Scientist: The target is a DUF4440 domain-containing protein from Adineta steineri, possibly just one domain of it.

Target: MTSSLSSSELCAALPSTYETDKALLRSHPKPMEMTDDQAKAIVEAGNRIYLRQQYSRKFDEQFDECFTEDFRIYPETQEEPWIGRKKMREVAQSEYGDGTHYMTSIKVLEVHRAGDYLMEWSSYEENDSSRGYFAVLWRFDNGQWRRMRDICN

Starting minibinder: MSALSGRDRDEEEERERDEEVPEEFKERVVDHFEEQYEEAREKYGGSDDPEGREKLREQEKAWERRTKIFQRLLEEVMEDE

Structure prediction before any mutation:
């Protein structure tokens, strides 16, 4: 230990890293054994990773890992869901691939532990300052927390 | 009593909060959908502006759709359990 500031004080002043975020996603596989703060931190870590992958515009297997195999998203404009990792990759490429339209931030408003799931309510902002909301159901799936269902604004 | 915990079997129909989606969380999500509509109503509701009225209509439709889909999501999750 070298500084007058504790390790936790220094960590709070620094941005999270990809490795730290991945470790959070692999933590606390049982919601009943985590705190509210831990649940929120897990979801926030997943959202930071998602934004990094969106910015990279690399919609490949690393992007697929954000979702369960049976992932469904319900877009605001239609009742029919988009289903599965392949469809999600296609949608992400179509909407974000040319870099003219993208999310700039996600703010987690609430996270609750519910049985084997985490339930998220969040807002997002896009590069044109427009805003939307989403609810996401998370499940611990093959060693990490992944999105299972998404209702977007 | 040696088993002072709430492990008594009398009328244990009440589900443990930890084992099911909490009603309070469902209410919070639906309340947030309503709050978004209320913000739109405050922003656009006092205007004779046709664009403002159209935006308010779109926000009402979005509120109804989000609530419906949220309930459908909960039903699908419950079916798997």
């Amino acid at each position: 230990m070298t500084s007058s500031l504790s390790s936790s004080e220094l960590c709070a002043a620094l941005p999270s890293t990809y490795e730290t975020d991945k470790a959070l996603l692999r933590s606390h596989p049982k919601p009943m054994e985590m705190t509210d703060d831990q649940a929120k931190a897990i979801v926030e870590a997943g959202n930071r990773i998602y934004l990094r992958q969106q910015y990279s515009r690399k919609f490949d297997e690393q992007f697929d890992e954000c979702f369960t195999e049976d992932f469904r998203i319900y877009p605001e404009t239609q009742e029919e869901p988009w289903i599965g990792r392949k469809k999600m990759r296609e949608v992400a490429q179509s909407e974000y691939g040319d870099g003219t339209h993208y999310m700039t931030s996600i703010k987690v408003l609430e996270v609750h532990r519910a049985g084997d799931y985490l339930m998220e309510w969040s807002s997002y902002e896009e590069n044109d300052s427009s805003r939307g909301y989403f609810a996401v159901l998370w499940r611990f799936d093959n060693g990490q927390w992944r999105r299972m269902r998404d209702i977007c604004n | 009593m040696s088993a002072l915990s709430g492990r008594d079997r009398d009328e244990e129909e009440e589900r443990e909060r930890d084992e099911e989606v909490p009603e309070e969380f469902k209410e919070r999500v639906v309340d947030h959908f309503e709050e978004q509509y209320e913000e739109a109503r405050e922003k656009y509701g006092g205007s004779d502006d046709p664009e403002g009225r159209e935006k308010l209509r779109e926000q009402e439709k979005a509120w109804e759709r989000r609530t419906k889909i949220f309930q459908r999501l909960l039903e699908e999750v419950m079916e798997d359990e």

What is the site like?

Colleague: It is mostly strands, including target Glu110, His112, Met119, Trp121 and Ile151, beside an acidic loop carrying Glu76 and Glu79. The binder's second and third helices lie against it. Nothing here has been made or assayed, so every structure and outcome is a prediction.

Scientist: What does A62V do, in the third helix?

Colleague: It is expected to help, and becomes the incumbent, the best design so far. Both alanine and valine rest against target Glu76, and the larger valine may fill that space better.

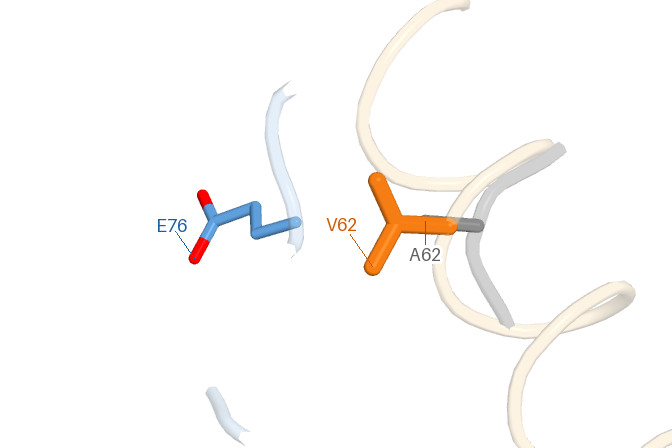
The A62V swap by target Glu76, with the old side chain gray, the new one orange and target residues blue. Dashes in these pictures mark polar contacts in a single prediction; the discussion ignores those that don't recur across predictions.

Scientist: Next is E14Q+F33I+I69V.

Colleague: The predicted effect is strongly negative. In the second helix, Ile33 hardly reaches target Trp121, which the phenylalanine lay against. Val69 keeps isoleucine's contacts with target Tyr74 and Ile151, Gln14 only grazes the target, and the binder shifts. Poorer packing at 33 could contribute, but no swap is isolated.

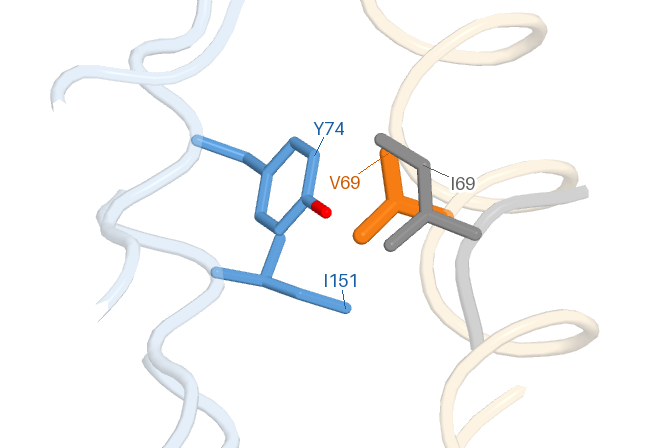
The I69V swap with target Tyr74 and Ile151.

Scientist: And E12D+E14R+F25L?

Colleague: It underperforms in silico. Binder positions 12 and 14 make no lasting contact before or after. Phe25, in the second helix, spans target Glu110, His112, Met119 and Trp121, whereas leucine reaches only His112 and Met119. I infer that this patch favors a broad ring.

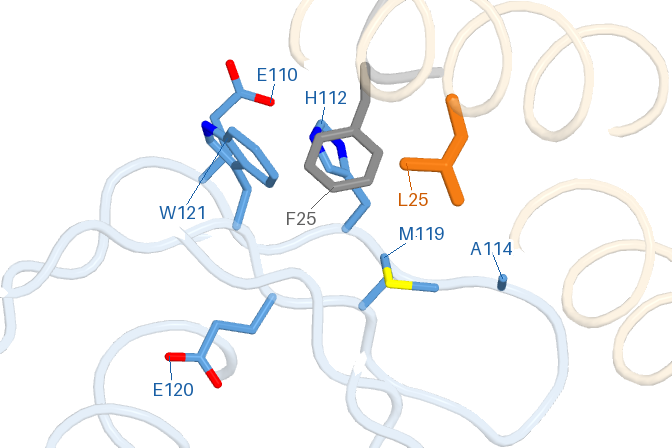
The F25L swap with target Glu110, His112, Met119 and Trp121 among the surrounding residues.

Scientist: How about D18N+E19V+V30L?

Colleague: That is predicted to be advantageous, and all three swaps carry forward. The contacts don't readily explain it: binder positions 18 and 19 let go of target Met32 and Pro31, and position 30 has no stable contact either way. Elsewhere, binder Pro22 and Phe25 gain packing while other contacts disappear.

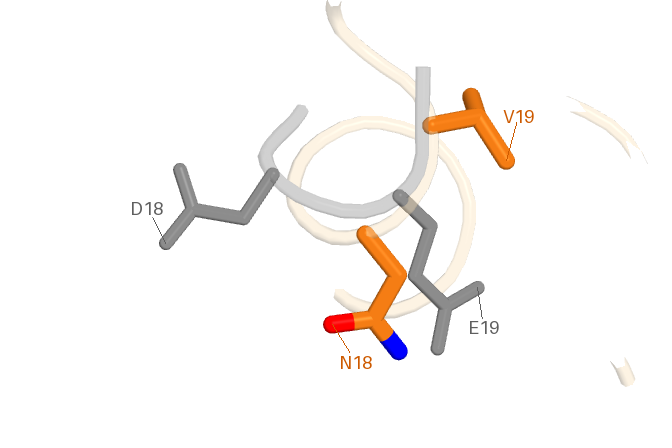
The D18N and E19V swaps, with no target residue near enough to draw.

Scientist: What happens with H32S+R66N+I69V?

Colleague: It outperforms in silico and takes over as incumbent. Ser32, in the second helix, gives up histidine's contact with target Tyr133 but stays against Trp121 and hydrogen-bonds to Asn153, now through backbone too. Asn66 drops arginine's bonds to the backbone of target Tyr74 and Pro75, retaining the one to Cys152. Val69 still meets target Tyr74 and Ile151.

All three side chains are smaller, which may let the helices settle differently. The binder does move, and its Gln36 gains a bond to the backbone of target Glu76. I69V also appeared in a failed mutant, so the credit belongs to the combination.

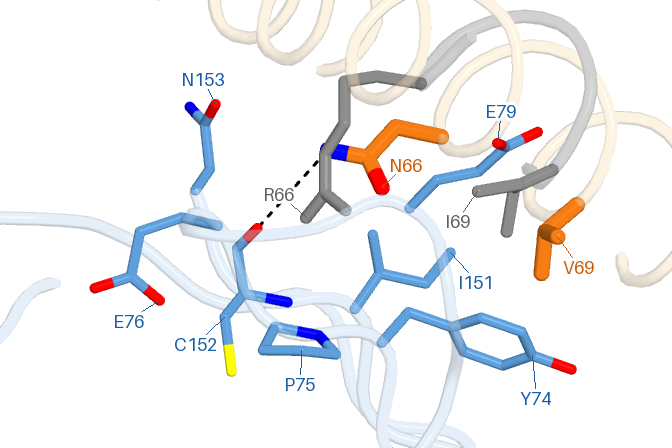
The R66N and I69V swaps near target Tyr74, Ile151 and Cys152.

Scientist: What about K61R alone?

Colleague: It is predicted to be tolerated, without displacing the incumbent. Lysine already leans on target Glu79, and arginine adds a salt bridge. Binder Asn66 meanwhile loses its bond to target Cys152, so the changes may offset each other.

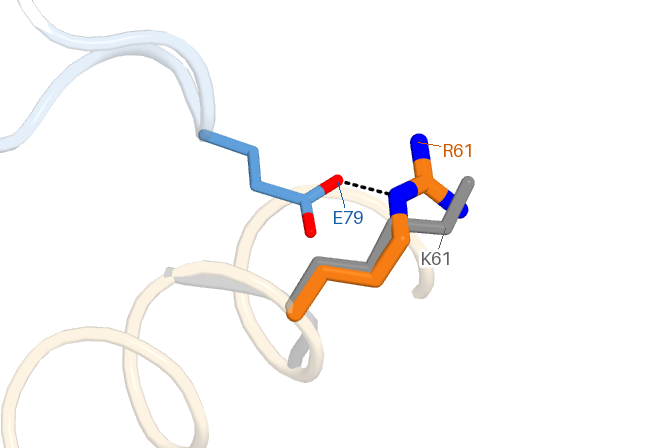
The K61R swap with target Glu79.

Scientist: And M1G+P22V+K61R?

Colleague: That mutant is less likely to bind, by the model. Loop residue Pro22 touches target His112, while valine meets Met119 instead. The binder shifts, Ser32 loses its bonds to target Asn153, and Arg61 comes away from the target. Position 1 makes no stable contact. Since K61R alone is neutral, I suspect the loss of proline's rigidity.

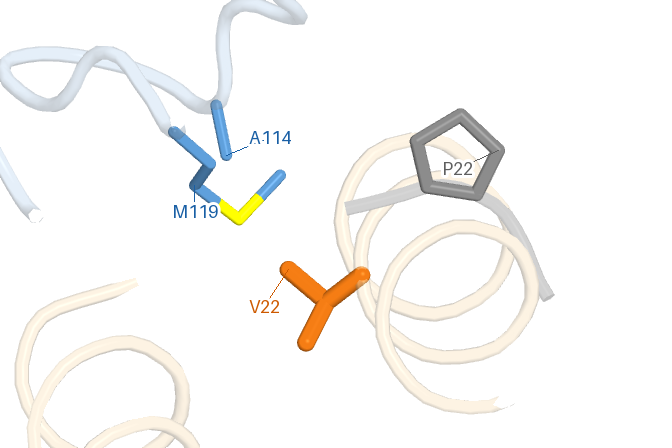
The P22V swap near target Ala114 and Met119.

Scientist: How does P22V+R28I+F33M fare?

Colleague: It is predicted to be severely damaging. The swaps replace Pro22 on target His112, Arg28 in its salt bridge with target Glu110, and Phe33 on target Ile151 and Asn153. The binder has no reliable predicted placement, so I can't describe new contacts or apportion blame.

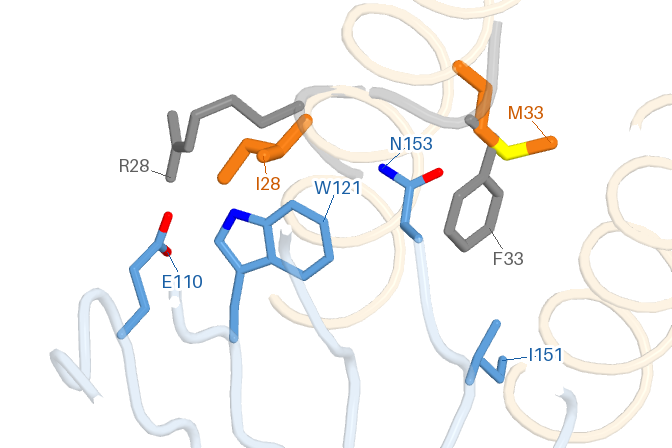
The F33M and R28I swaps overlaid on the incumbent's placement, with target Glu110, Trp121, Ile151 and Asn153.

Scientist: Suppose the third helix gets E54R+Q59K+K61R.

Colleague: The predicted effect is negligible. Position 54 stays off the target, Lys59 keeps glutamine's bond to the backbone of target Glu76, and Arg61 pairs with target Glu79. Binder Gln36 and Glu58 lose contacts with that loop. Extra positive charge seems a natural match here, yet brings no net gain.

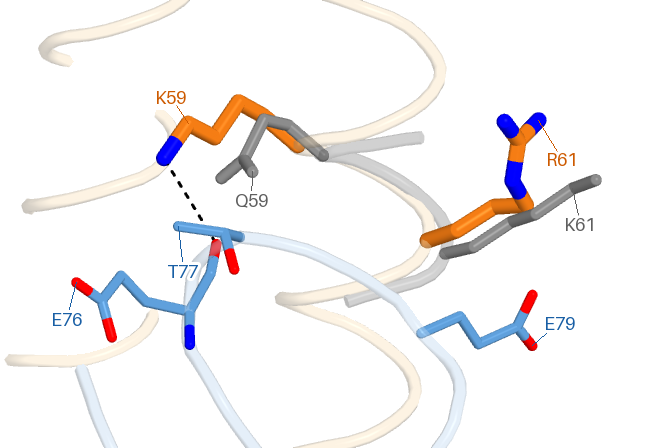
The K61R and Q59K swaps with target Glu76, Thr77 and Glu79.

Scientist: And R28I+Q59K+K61R?

Colleague: It comes out about level in silico, so the incumbent stays. Ile28 cannot form the salt bridge with target Glu110, and Lys59 only brushes target Glu76. Arg61 again pairs with target Glu79, perhaps compensating.

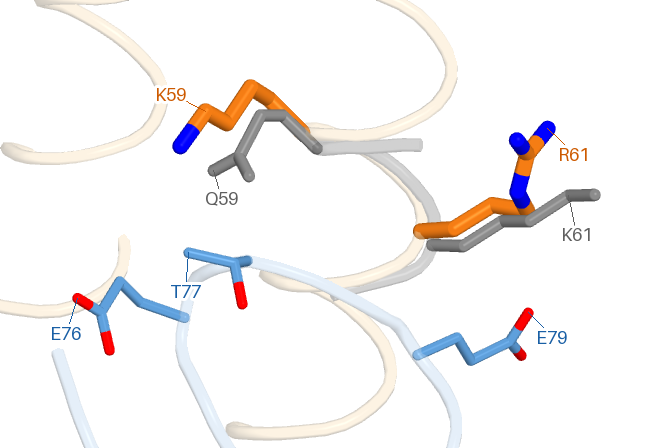
The Q59K and K61R swaps beside target Glu76, Thr77 and Glu79.

Scientist: What does V19L+F25E+E58K do?

Colleague: It is expected to hurt badly. Glu25 replaces the ring covering target His112, Met119 and Trp121, and puts a negative charge near target Glu110. Leu19 loses valine's backbone bond to target Gly115, and Lys58 loses glutamate's contacts with target Gln78 and Glu79. Lost packing and repulsion at 25 are plausible causes, consistent with the leucine mutant, though the other swaps may contribute.

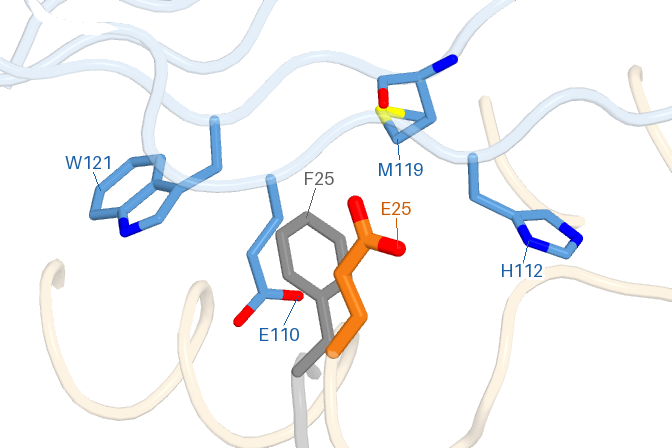
The F25E swap with target Glu110, His112, Met119 and Trp121.

Scientist: What about R28I by itself?

Colleague: The predicted effect is negative. Isoleucine lies against target Trp121 but forfeits the salt bridge to Glu110, and binder Gln36 and Asn66 lose their bonds to the target backbone. The charge pair appears useful, although its loss is tolerated alongside Q59K+K61R.

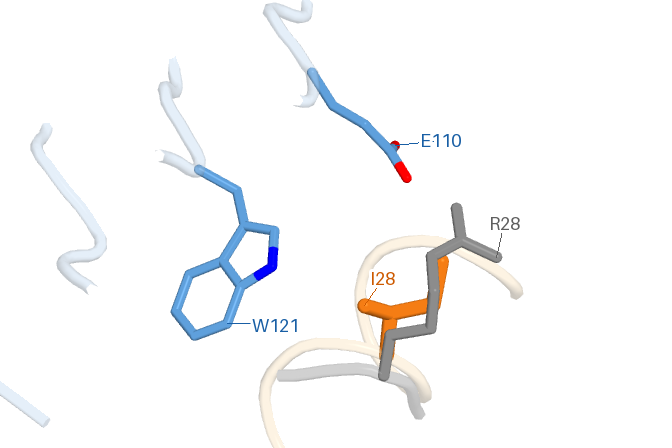
The R28I swap with target Glu110 and Trp121.

Scientist: And F33M alone?

Colleague: By the model, it is about as likely to bind as the incumbent, which stays. Methionine keeps the contact with target Asn153 and loses Ile151, which binder Leu73 picks up. A flexible nonpolar chain can apparently stand in for this ring.

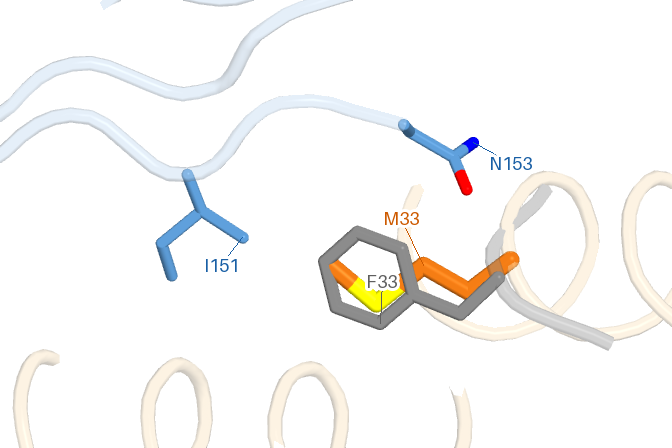
The F33M swap with target Ile151 and Asn153.

Scientist: How does M1S+S32N+F33L compare?

Colleague: It underperforms in silico. Position 1 remains uninvolved, and Asn32 keeps serine's contacts while adding target Tyr133. Leu33 loses target Ile151, but so does the tolerated methionine, so that is an incomplete explanation. Binder Phe70 also leaves target Met119. A bulkier residue at 32 or a branched one at 33 may disturb the fit.

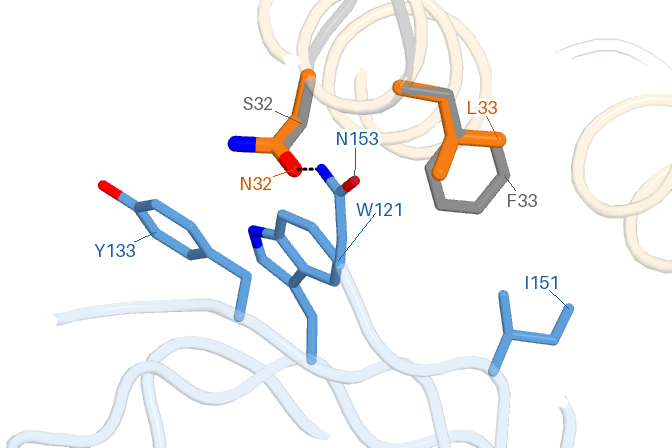
The S32N and F33L swaps with target Trp121, Tyr133, Ile151 and Asn153.

Scientist: What does Q59K do on its own?

Colleague: It is predicted to be neutral and isn't kept. Glutamine bonds to the backbone of target Glu76, whereas lysine scarcely touches that residue here. That bond seems dispensable, and the new charge forms no salt bridge.

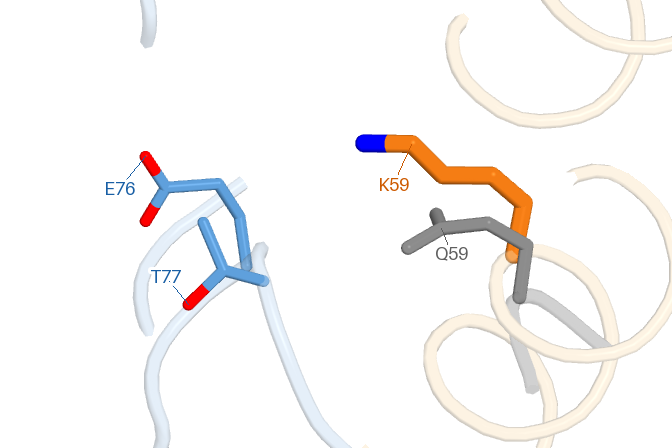
The Q59K swap with target Glu76 and Thr77.

Scientist: And S32K+E58I+F70R?

Colleague: The model makes it far less likely to bind, and the binder sits in a different arrangement. Lys32 pairs with target Glu110 but abandons Asn153. Ile58 loses the target's acidic loop, and Arg70 loses phenylalanine's packing against target Met119 and Ile151. A charge probably suits that nonpolar patch poorly, though any of these swaps could contribute.

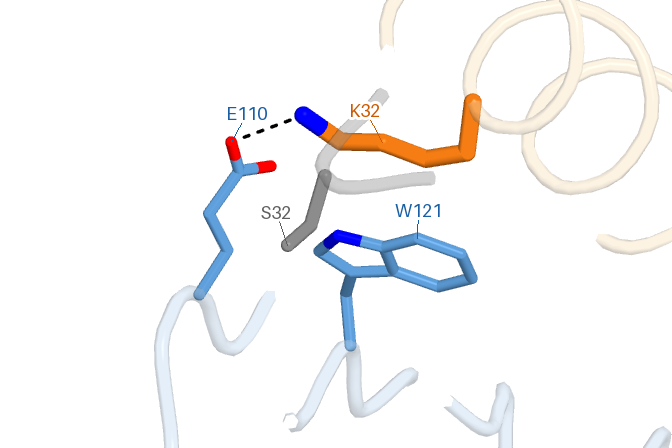
The S32K swap with target Glu110 and Trp121.

Scientist: Which design comes out best overall?

Colleague: The one carrying D18N+E19V+V30L+H32S+A62V+R66N+I69V. It far outperforms the start in silico, with a confidently predicted interface.

Final design: MSALSGRDRDEEEERERNVEVPEEFKERVLDSFEEQYEEAREKYGGSDDPEGREKLREQEKVWERNTKVFQRLLEEVMEDE

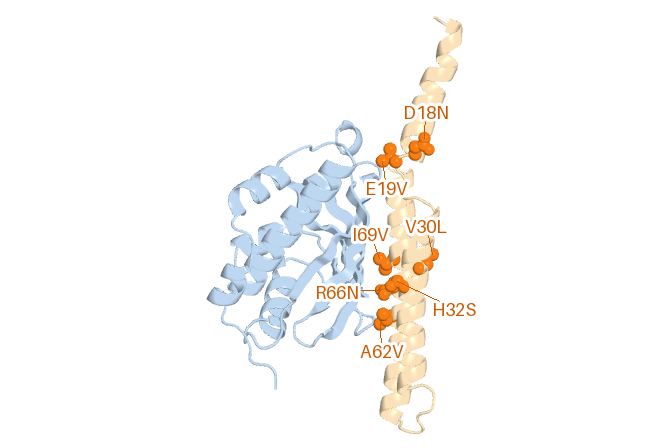
The final complex, with the target pale blue, the binder pale orange and side chains changed from the start as orange spheres.

Scientist: So what does this target want from a binder?

Colleague: The predictions favor nonpolar cover for the strands: binder Phe25 over target His112, Met119 and Trp121, Phe70 on Met119 and Ile151, and phenylalanine or methionine at 33. They favor compact residues nearby, with Ser32 and Asn66 hydrogen-bonding to target Asn153 and Cys152, and Val69 against Tyr74 and Ile151, although those three are supported only as a set. Single swaps support binder Val62 against target Glu76 and Arg28 opposite target Glu110. Binder Arg65 also bonds to the backbone of the acidic loop, but is never varied.

Judging from combined swaps, the predictions argue against charges at binder positions 25 and 70, a larger residue at 32, branched chains at 33, and replacing Pro22 or Glu58. Adding positive charge toward the acidic loop brings no predicted gain by itself.